Q: An exposed phenylalanine sits beside a methionine in a loop of our target, the Ficolin-1-like protein of Diabrotica virgifera virgifera. How does the starting nanobody meet it?

The target is: MQTRGGGWTVVQRRIDGSVDFYRDRREYKFGFGDLNGEHWLGLENLYHLTAFKDNQLLVELVDKDGIIAYALYNSFAIGSELEDYYLNTLKGYSGDAGDSLTYHLGQKFTTKDLDLDQYSGNCAELELGAWWYNACYQSNLNGKFRNMFRTEAYSDKGINWFSFRNDKYFLSQTRMLVRPKF

The starting binder is: QVQLVESGGGSVQAGGSLRLSCAASGQTSSIVNMGWFRQAPGKEREGVAALQTRTGITYYADSVKGRFTVSLDNAKNTVYLQMNSLKPEDTALYYCAAEVSDDDYDPNVPPWKYWGQGTQVTVSA

The predicted pose of the binder on its target:
């Protein structure tokens, strides 16, 4: 990865909708997908990467028109499994995508089968994804991949980053990348 | 104000190959996605392959992955569909389509604004 220097580990990649991201807690813990395509690294692996060494988080977003934007956080960490992988640390925002992740700071990771959000229902079931949901989100990068061949207007169930576009827009590609901070 | 002209359709036996072309003209700088759709007799039109012009990223229907390849010649404003290992179920009228930029990101603007007239592909058993 050459964006903002090398040495990035891919935590999440969305490209073409080939992998289903509406998964349960066990799958989000251990990871799923295709390392050469769409995948989720796994919350347990992400915890171990970020728990004992300061890491940057880079979020790369591509809208449906091919416009690329970035959100960079100079400090990023999640909690252990016993802490429900909560979004522990998020500091030092920069980039041109806007900050749609700080809303989620301190929230536990919710999946369709384990509701840990601030909403009366399960945000993961409502938004067809898994995330550090609040009530519910300003970002939803593990949301449903919207069919590129659609003929209808936008849907609010897609892959979203509110500050870059809006909550009814879908992004065509995403990556979440982590790297030890020097 | 974009015109799309398809070519390259025809008849081929199963297992064969065809290459479709779609030349775009007019206000082509506004095009952000180009794609191929198809419609078989008695069926709804379906997406086949698409390409995002800024990034070069491609998308495919599951039924054609590994067999079809979409590509773009930016200098000629022409998108191609290389169709290999053709099957009788690929028989359809193939349309080129273009999506143009949406200045306000308005959720009520429909995608895939411009369409060609179609080119027939017939695959015999």
């Amino acid at each position: 990865m050459q964006t903002r220097g090398g040495g990035w580990t891919v935590v999440q990649r969305r490209i073409d909708g080939s992998v289903d991201f509406y998964r349960d807690r066990r799958e989000y813990k251990f990871g799923f997908g295709d390392l050469n395509g769409e995948h989720w690294l796994g919350l347990e692996n992400l915890y171990h990467l970020t728990a004992f060494k300061d890491n940057q988080l880079l979020v790369e977003l591509v809208d449906k028109d091919g416009i690329i934007a970035y959100a960079l956080y100079n400090s990023f960490a999640i909690g252990s499994e016993l802490e429900d992988y909560y979004l522990n640390t998020l500091k030092g925002y920069s980039g041109d995508a806007g900050d749609s992740l700080t809303y989620h700071l301190g929230q536990k990771f919710t999946t369709k089968d384990l509701d840990l959000d601030q909403y009366s229902g399960n945000c993961a079931e409502l938004e067809l994804g898994a995330w550090w949901y609040n009530a519910c989100y300003q970002s939803n990068l593990n949301g449903k991949f919207r069919n590129m061949f659609r003929t209808e207007a936008y849907s609010d169930k897609g892959i979203n980053w509110f500050s870059f576009r809006n909550d009814k827009y879908f992004l065509s590609q995403t990556r979440m990348l982590v790297r030890p901070k020097f | 104000q974009v015109q799309l002209v398809e070519s390259g359709g025809g008849s081929v036996q199963a297992g064969g190959s065809l290459r479709l072309s779609c030349a775009a003209s007019g206000q082509t700088s506004s095009i952000v996605n180009m794609g191929w759709f198809r419609q078989a007799p008695g069926k709804e039109r379906e997406g086949v392959a698409a390409l995002q012009t800024r990034t070069g990223i491609t998308y495919y229907a599951d039924s054609v992955k590994g067999r079809f390849t979409v590509s773009l010649d930016n200098a000629k404003n022409t998108v191609y569909l290389q169709m290999n290992s053709l099957k009788p179920e690929d028989t359809a009228l193939y349309y080129c389509a273009a999506e143009v930029s949406d200045d306000d990101y308005d959720p009520n603007v429909p995608p895939w604004k411009y369409w060609g007239q179609g080119t027939q592909v017939t695959v015999s058993a």

A: Binder Phe37 and Ala50 rest against that residue, target Phe149, numbering sequentially along each chain. All structures and binding outcomes here are computed predictions, not measurements.

Q: How would mutating binder isoleucine 57 to phenylalanine change engagement with the target?

A: Predicted engagement is about the same. Either side chain at this CDR2 position leans on target Gln173, so extra bulk seems to add little. Ile57 stays.

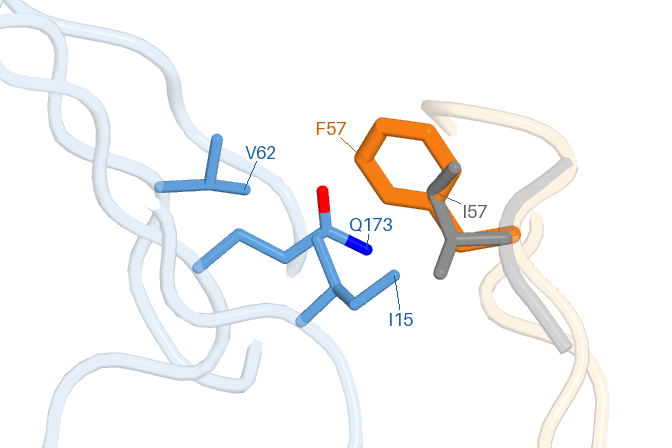
Isoleucine 57 to phenylalanine, with the old side chain gray, the new one orange, and target Ile15, Val62 and Gln173 blue. Throughout, dashed lines are the polar contacts of just the one model drawn; only those that persist from model to model count as bonds in the text.

Q: Gain, loss or no change from tryptophan 112 to methionine?

A: A predicted loss. Trp112, in CDR3, hydrogen-bonds to the backbone of target Met148. Methionine lacks the ring and its NH donor, which may explain why this candidate has no reliable placement.

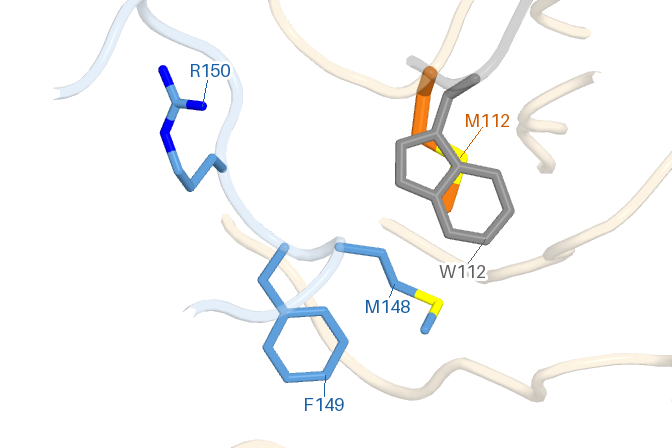
Tryptophan 112 to methionine, near target Met148, Phe149 and Arg150.

Q: Would a candidate with asparagine 33 to isoleucine, aspartate 102 to proline, tyrosine 105 to asparagine and proline 111 to phenylalanine improve our hit?

A: No, it is predicted to be a lateral move, and is set aside. In CDR1, Ile33 trades a hydrogen bond to target Lys64's backbone for contact with Met148. In CDR3, Pro102 meets target Lys64 and Phe111 adds target Arg146 and Phe170, while Asn105 lets go. Binder Gln52 also loses hydrogen bonds, so gains and losses may cancel.

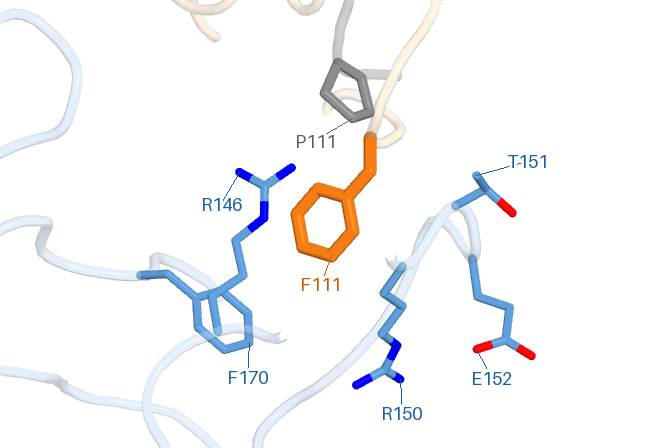
Proline 111 to phenylalanine, near target Arg146, Arg150, Thr151 and Phe170.

Q: Is the interaction likely to be reinforced by tyrosine 59 to aspartate with proline 111 to serine?

A: No, it is predicted to be badly undermined, with no dependable binding arrangement. Tyr59 in CDR2 covers target Asp16, Phe145 and Met148, and Pro111 lies against target Arg150 and Thr151. Aspartate would remove a ring and bring negative charge near Asp16, though either mutation could be responsible.

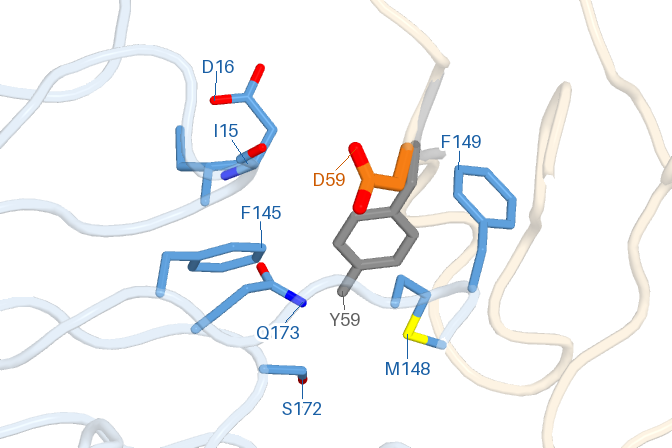
Tyrosine 59 to aspartate, overlaid on the earlier pose near target Asp16, Phe145 and Met148.

Q: What do glutamine 52 to tyrosine and tyrosine 59 to serine do to engagement?

A: They weaken it greatly in the prediction, leaving the complex uncertain. Gln52 in CDR2 hydrogen-bonds to target Ser172 and the backbone of Asp63 and Lys64. Tyrosine might crowd that spot, while serine gives up the ring at 59. The effects cannot be separated.

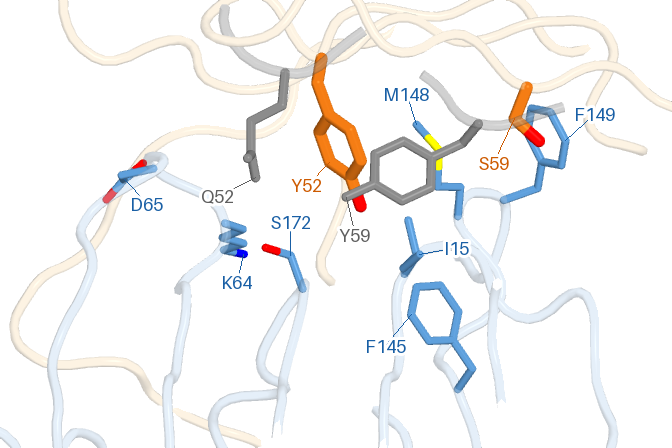
Glutamine 52 to tyrosine and tyrosine 59 to serine, near target Lys64, Phe145, Met148 and Ser172.

Q: Gain, loss or no change from tyrosine 105 to asparagine alone?

A: Essentially no predicted change. Asn105 keeps contact with target Tyr169 but loses the hydrogen bond and packing with Arg165, which therefore look dispensable. Binder Glu99 also moves a salt bridge from target Lys64 to Arg146. Tyr105 stays.

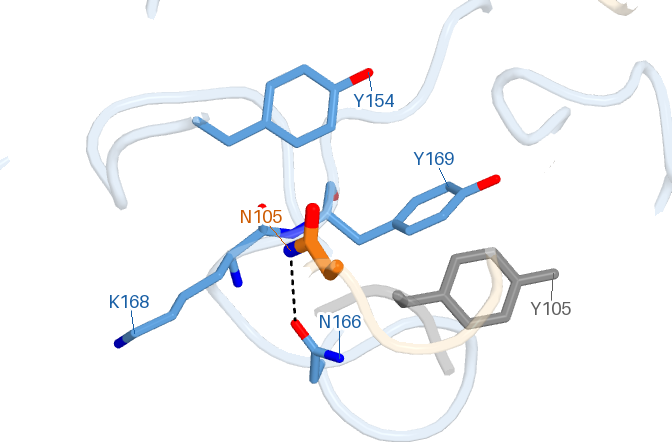
Tyrosine 105 to asparagine near target Tyr154, Asn166 and Tyr169, with the old binder overlaid on the new pose.

Q: Would switching to isoleucine 57 to valine, glutamate 99 to tryptophan, tyrosine 105 to valine and aspartate 106 to tyrosine improve our hit?

A: No, a setback is predicted. In CDR3, Glu99's salt bridges to target Lys64 and Arg150 give way to tryptophan packing against Lys64, Met148 and Phe170. Val57 only grazes the target, Val105 loses its hold, and position 106 has no lasting contact either way. Lost charge pairing is one plausible cause.

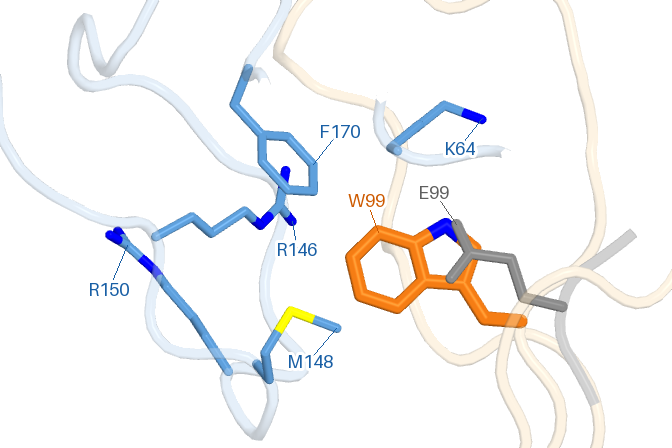
Glutamate 99 to tryptophan, near target Lys64, Met148, Arg150 and Phe170.

Q: Is isoleucine 57 to threonine likely to reinforce the interaction?

A: Yes, reinforcement is predicted. Threonine keeps a branched shape and hydrogen-bonds to target Gln173, which isoleucine merely rests against. A hydroxyl seems to suit that amide better than a hydrocarbon does. Thr57 is carried forward.

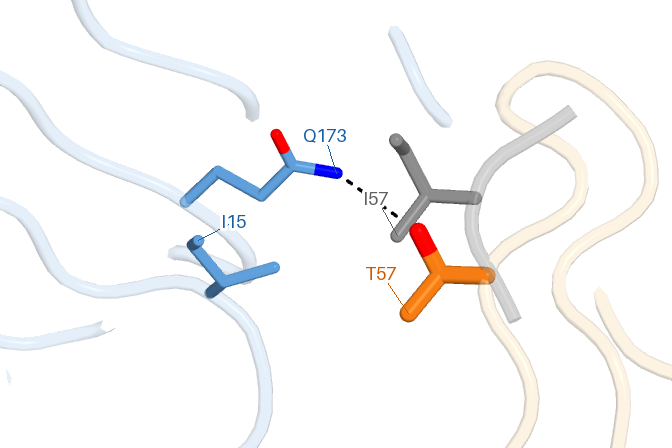
Isoleucine 57 to threonine, near target Ile15 and Gln173.

Q: On that background, how would tyrosine 59 to tryptophan change engagement?

A: Modelled engagement stays about level. Trp59 keeps target Asp16 and Met148, exchanges Phe145 for Ser172, and hydrogen-bonds to the backbone of target Ile15. Either aromatic apparently serves, and Tyr59 is retained.

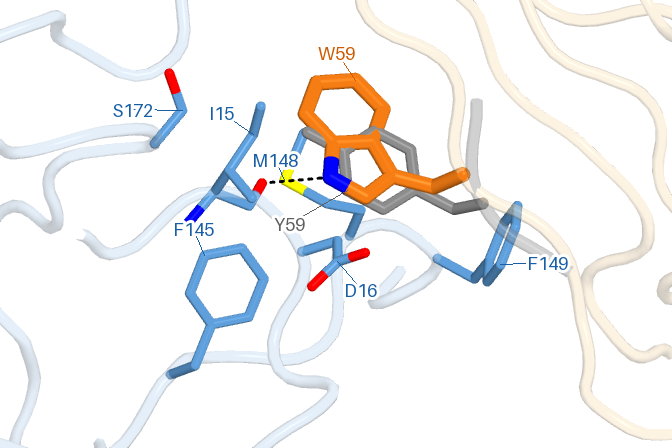
Tyrosine 59 to tryptophan, near target Ile15, Asp16, Met148 and Ser172.

Q: Gain, loss or no change from combining asparagine 33 to tyrosine, tyrosine 59 to tryptophan, aspartate 106 to histidine and proline 107 to tryptophan?

A: A predicted gain, and all four are kept. Tyr33 lies against target Lys64 and Met148, which Asn33 only brushes in the preceding design. Trp107 in CDR3 replaces proline's contact with target Lys168 by a backbone hydrogen bond to Tyr154. His106 skims target Asp167 and Lys168, and Trp59 still covers target Asp16 and Met148. Since Trp59 alone is neutral, the gain probably needs some of the other mutations.

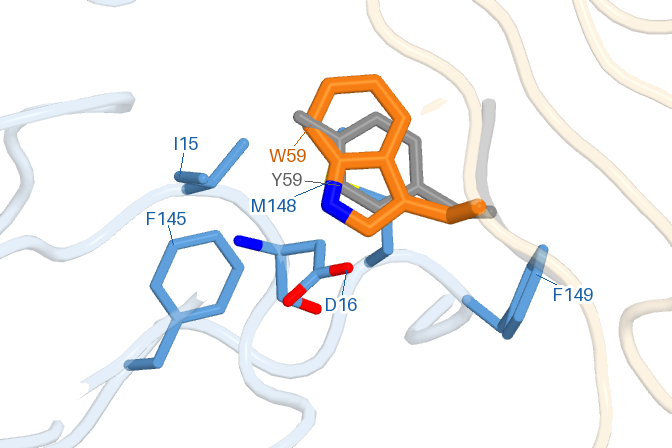
Tyrosine 59 to tryptophan in the combined candidate, near target Asp16, Phe145 and Met148.

Q: Would swapping the best design so far for one with glutamine 52 to asparagine, tryptophan 59 to tyrosine, tryptophan 107 to glutamate and valine 109 to threonine improve our hit?

A: No, the prediction is a sideways step, so none is kept. The shorter Asn52 bonds only to target Lys64's backbone, Glu107 loses target Tyr154, and Thr109 in CDR3 makes no persistent contact. Possibly in compensation, Tyr59 regains target Phe145 and binder Arg54 forms a salt bridge with target Asp65.

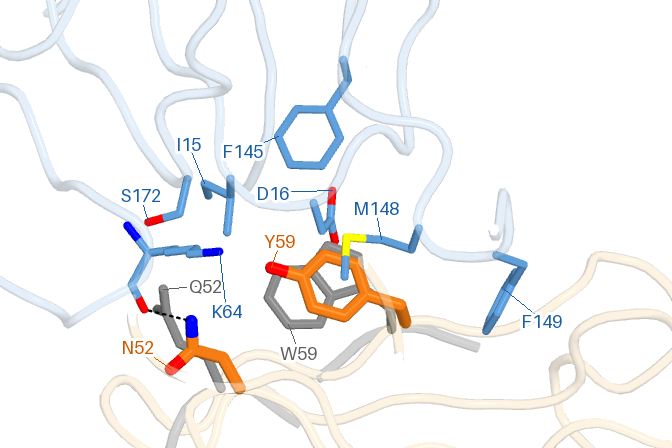
Tryptophan 59 to tyrosine and glutamine 52 to asparagine, near target Asp16, Lys64, Phe145 and Met148.

Q: Are glutamine 52 to serine and tryptophan 107 to serine likely to reinforce the interaction?

A: Yes, it is predicted to strengthen, and both are carried forward. Ser107 keeps the backbone bond to target Tyr154, adds hydrogen bonding to Lys168's backbone, and nestles against Tyr154 and Phe170. Its small size may let the loops approach more closely. Ser52 gives up glutamine's hydrogen bonds, while binder Arg54 pairs with target Asp65. Neither serine can take sole credit.

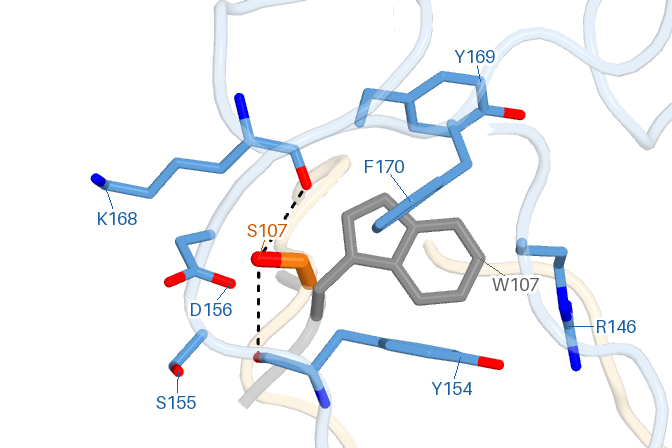
Tryptophan 107 to serine, near target Tyr154, Lys168 and Phe170.

Q: How would engagement respond to glutamate 99 to leucine, aspartate 102 to tyrosine, asparagine 108 to leucine and proline 110 to glutamate?

A: It is predicted to weaken sharply, with no trustworthy pose. Leucine cannot keep Glu99's salt bridges, now to target Lys64 and Arg146. Replacing Pro110, which rests on target Ala153, may also loosen CDR3. Asp102 and Asn108 have only glancing contacts to lose.

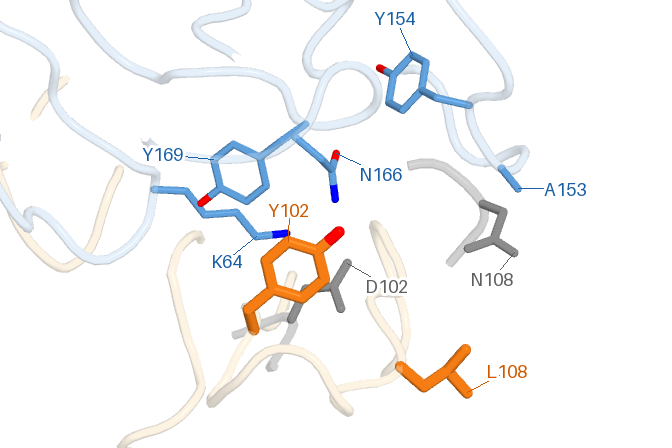
Asparagine 108 to leucine and aspartate 102 to tyrosine, overlaid on the earlier pose near target Lys64, Ala153 and Tyr154.

Q: Gain, loss or no change from arginine 54 to glycine with glutamate 99 to arginine?

A: A large predicted loss, without a settled complex. Glycine removes the CDR2 salt bridge to target Asp65, and Arg99 would face the like charges of target Lys64 and Arg146. Both could contribute.

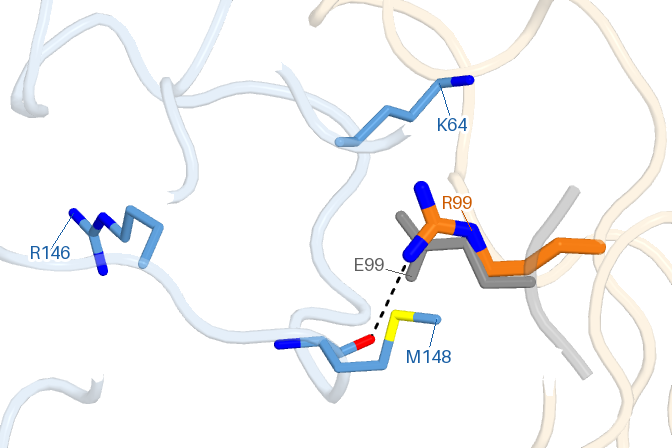
Glutamate 99 to arginine, near target Lys64, Arg146 and Met148.

Q: Would adopting tryptophan 112 to arginine improve our hit?

A: No, a severe setback is predicted, and the binder's placement is uncertain. Trp112 bonds to target Met148's backbone and presses against Met148 and Thr151. Arginine can donate hydrogen bonds and methionine is hydrophobic, yet neither substitutes, suggesting that the indole's combination of shape and chemistry matters.

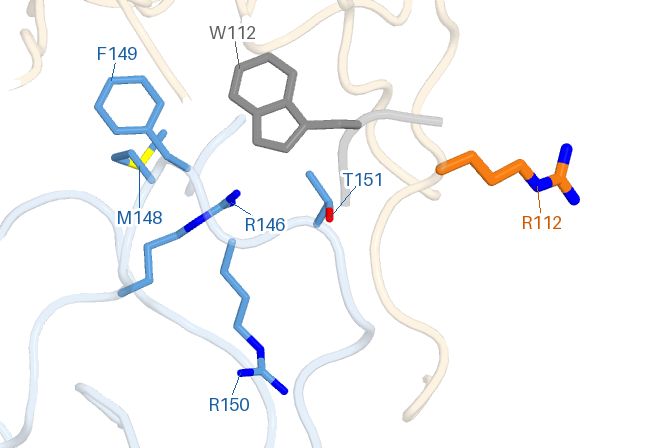
Tryptophan 112 to arginine, overlaid on the earlier pose near target Arg146, Met148, Arg150 and Thr151.

Q: Which design is best overall?

A: The candidate with Tyr33, Ser52, Thr57, Trp59, His106 and Ser107. It is predicted to bind far better than the start, with a confidently modelled interface.

Its sequence is: QVQLVESGGGSVQAGGSLRLSCAASGQTSSIVYMGWFRQAPGKEREGVAALSTRTGTTWYADSVKGRFTVSLDNAKNTVYLQMNSLKPEDTALYYCAAEVSDDDYHSNVPPWKYWGQGTQVTVSA

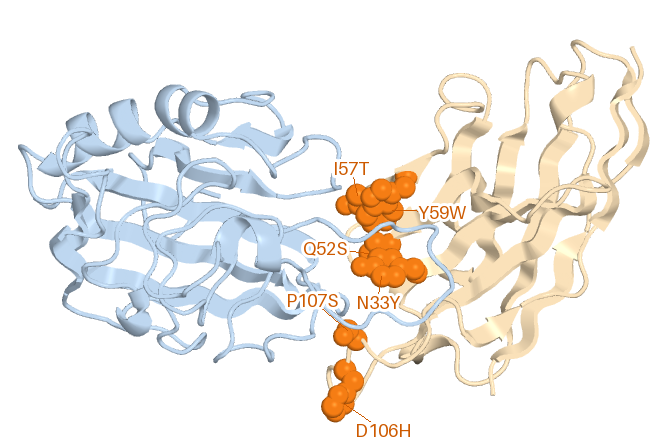
The final complex, with the target pale blue, the binder pale orange, and side chains that differ from the start as orange spheres.

Q: What does this target want from a binder?

A: The predictions favor hydrophobic cover around target Met148 and Phe149, supplied by binder Tyr33, Phe37, Ala50, Trp112 and either tyrosine or tryptophan at 59. They favor complementary charges, with Glu99 facing target Lys64 and Arg146, and Arg54 facing target Asp65. Threonine is preferred at 57, although in the final model it touches target Asp16 instead of bonding to Gln173. Serine fits at 107 beside target Tyr154 and Lys168, with its benefit seen only alongside Ser52.

They argue against replacing Trp112 and, on the evidence of combined mutations, against removing the negative charge at 99 or putting a small polar residue at 59.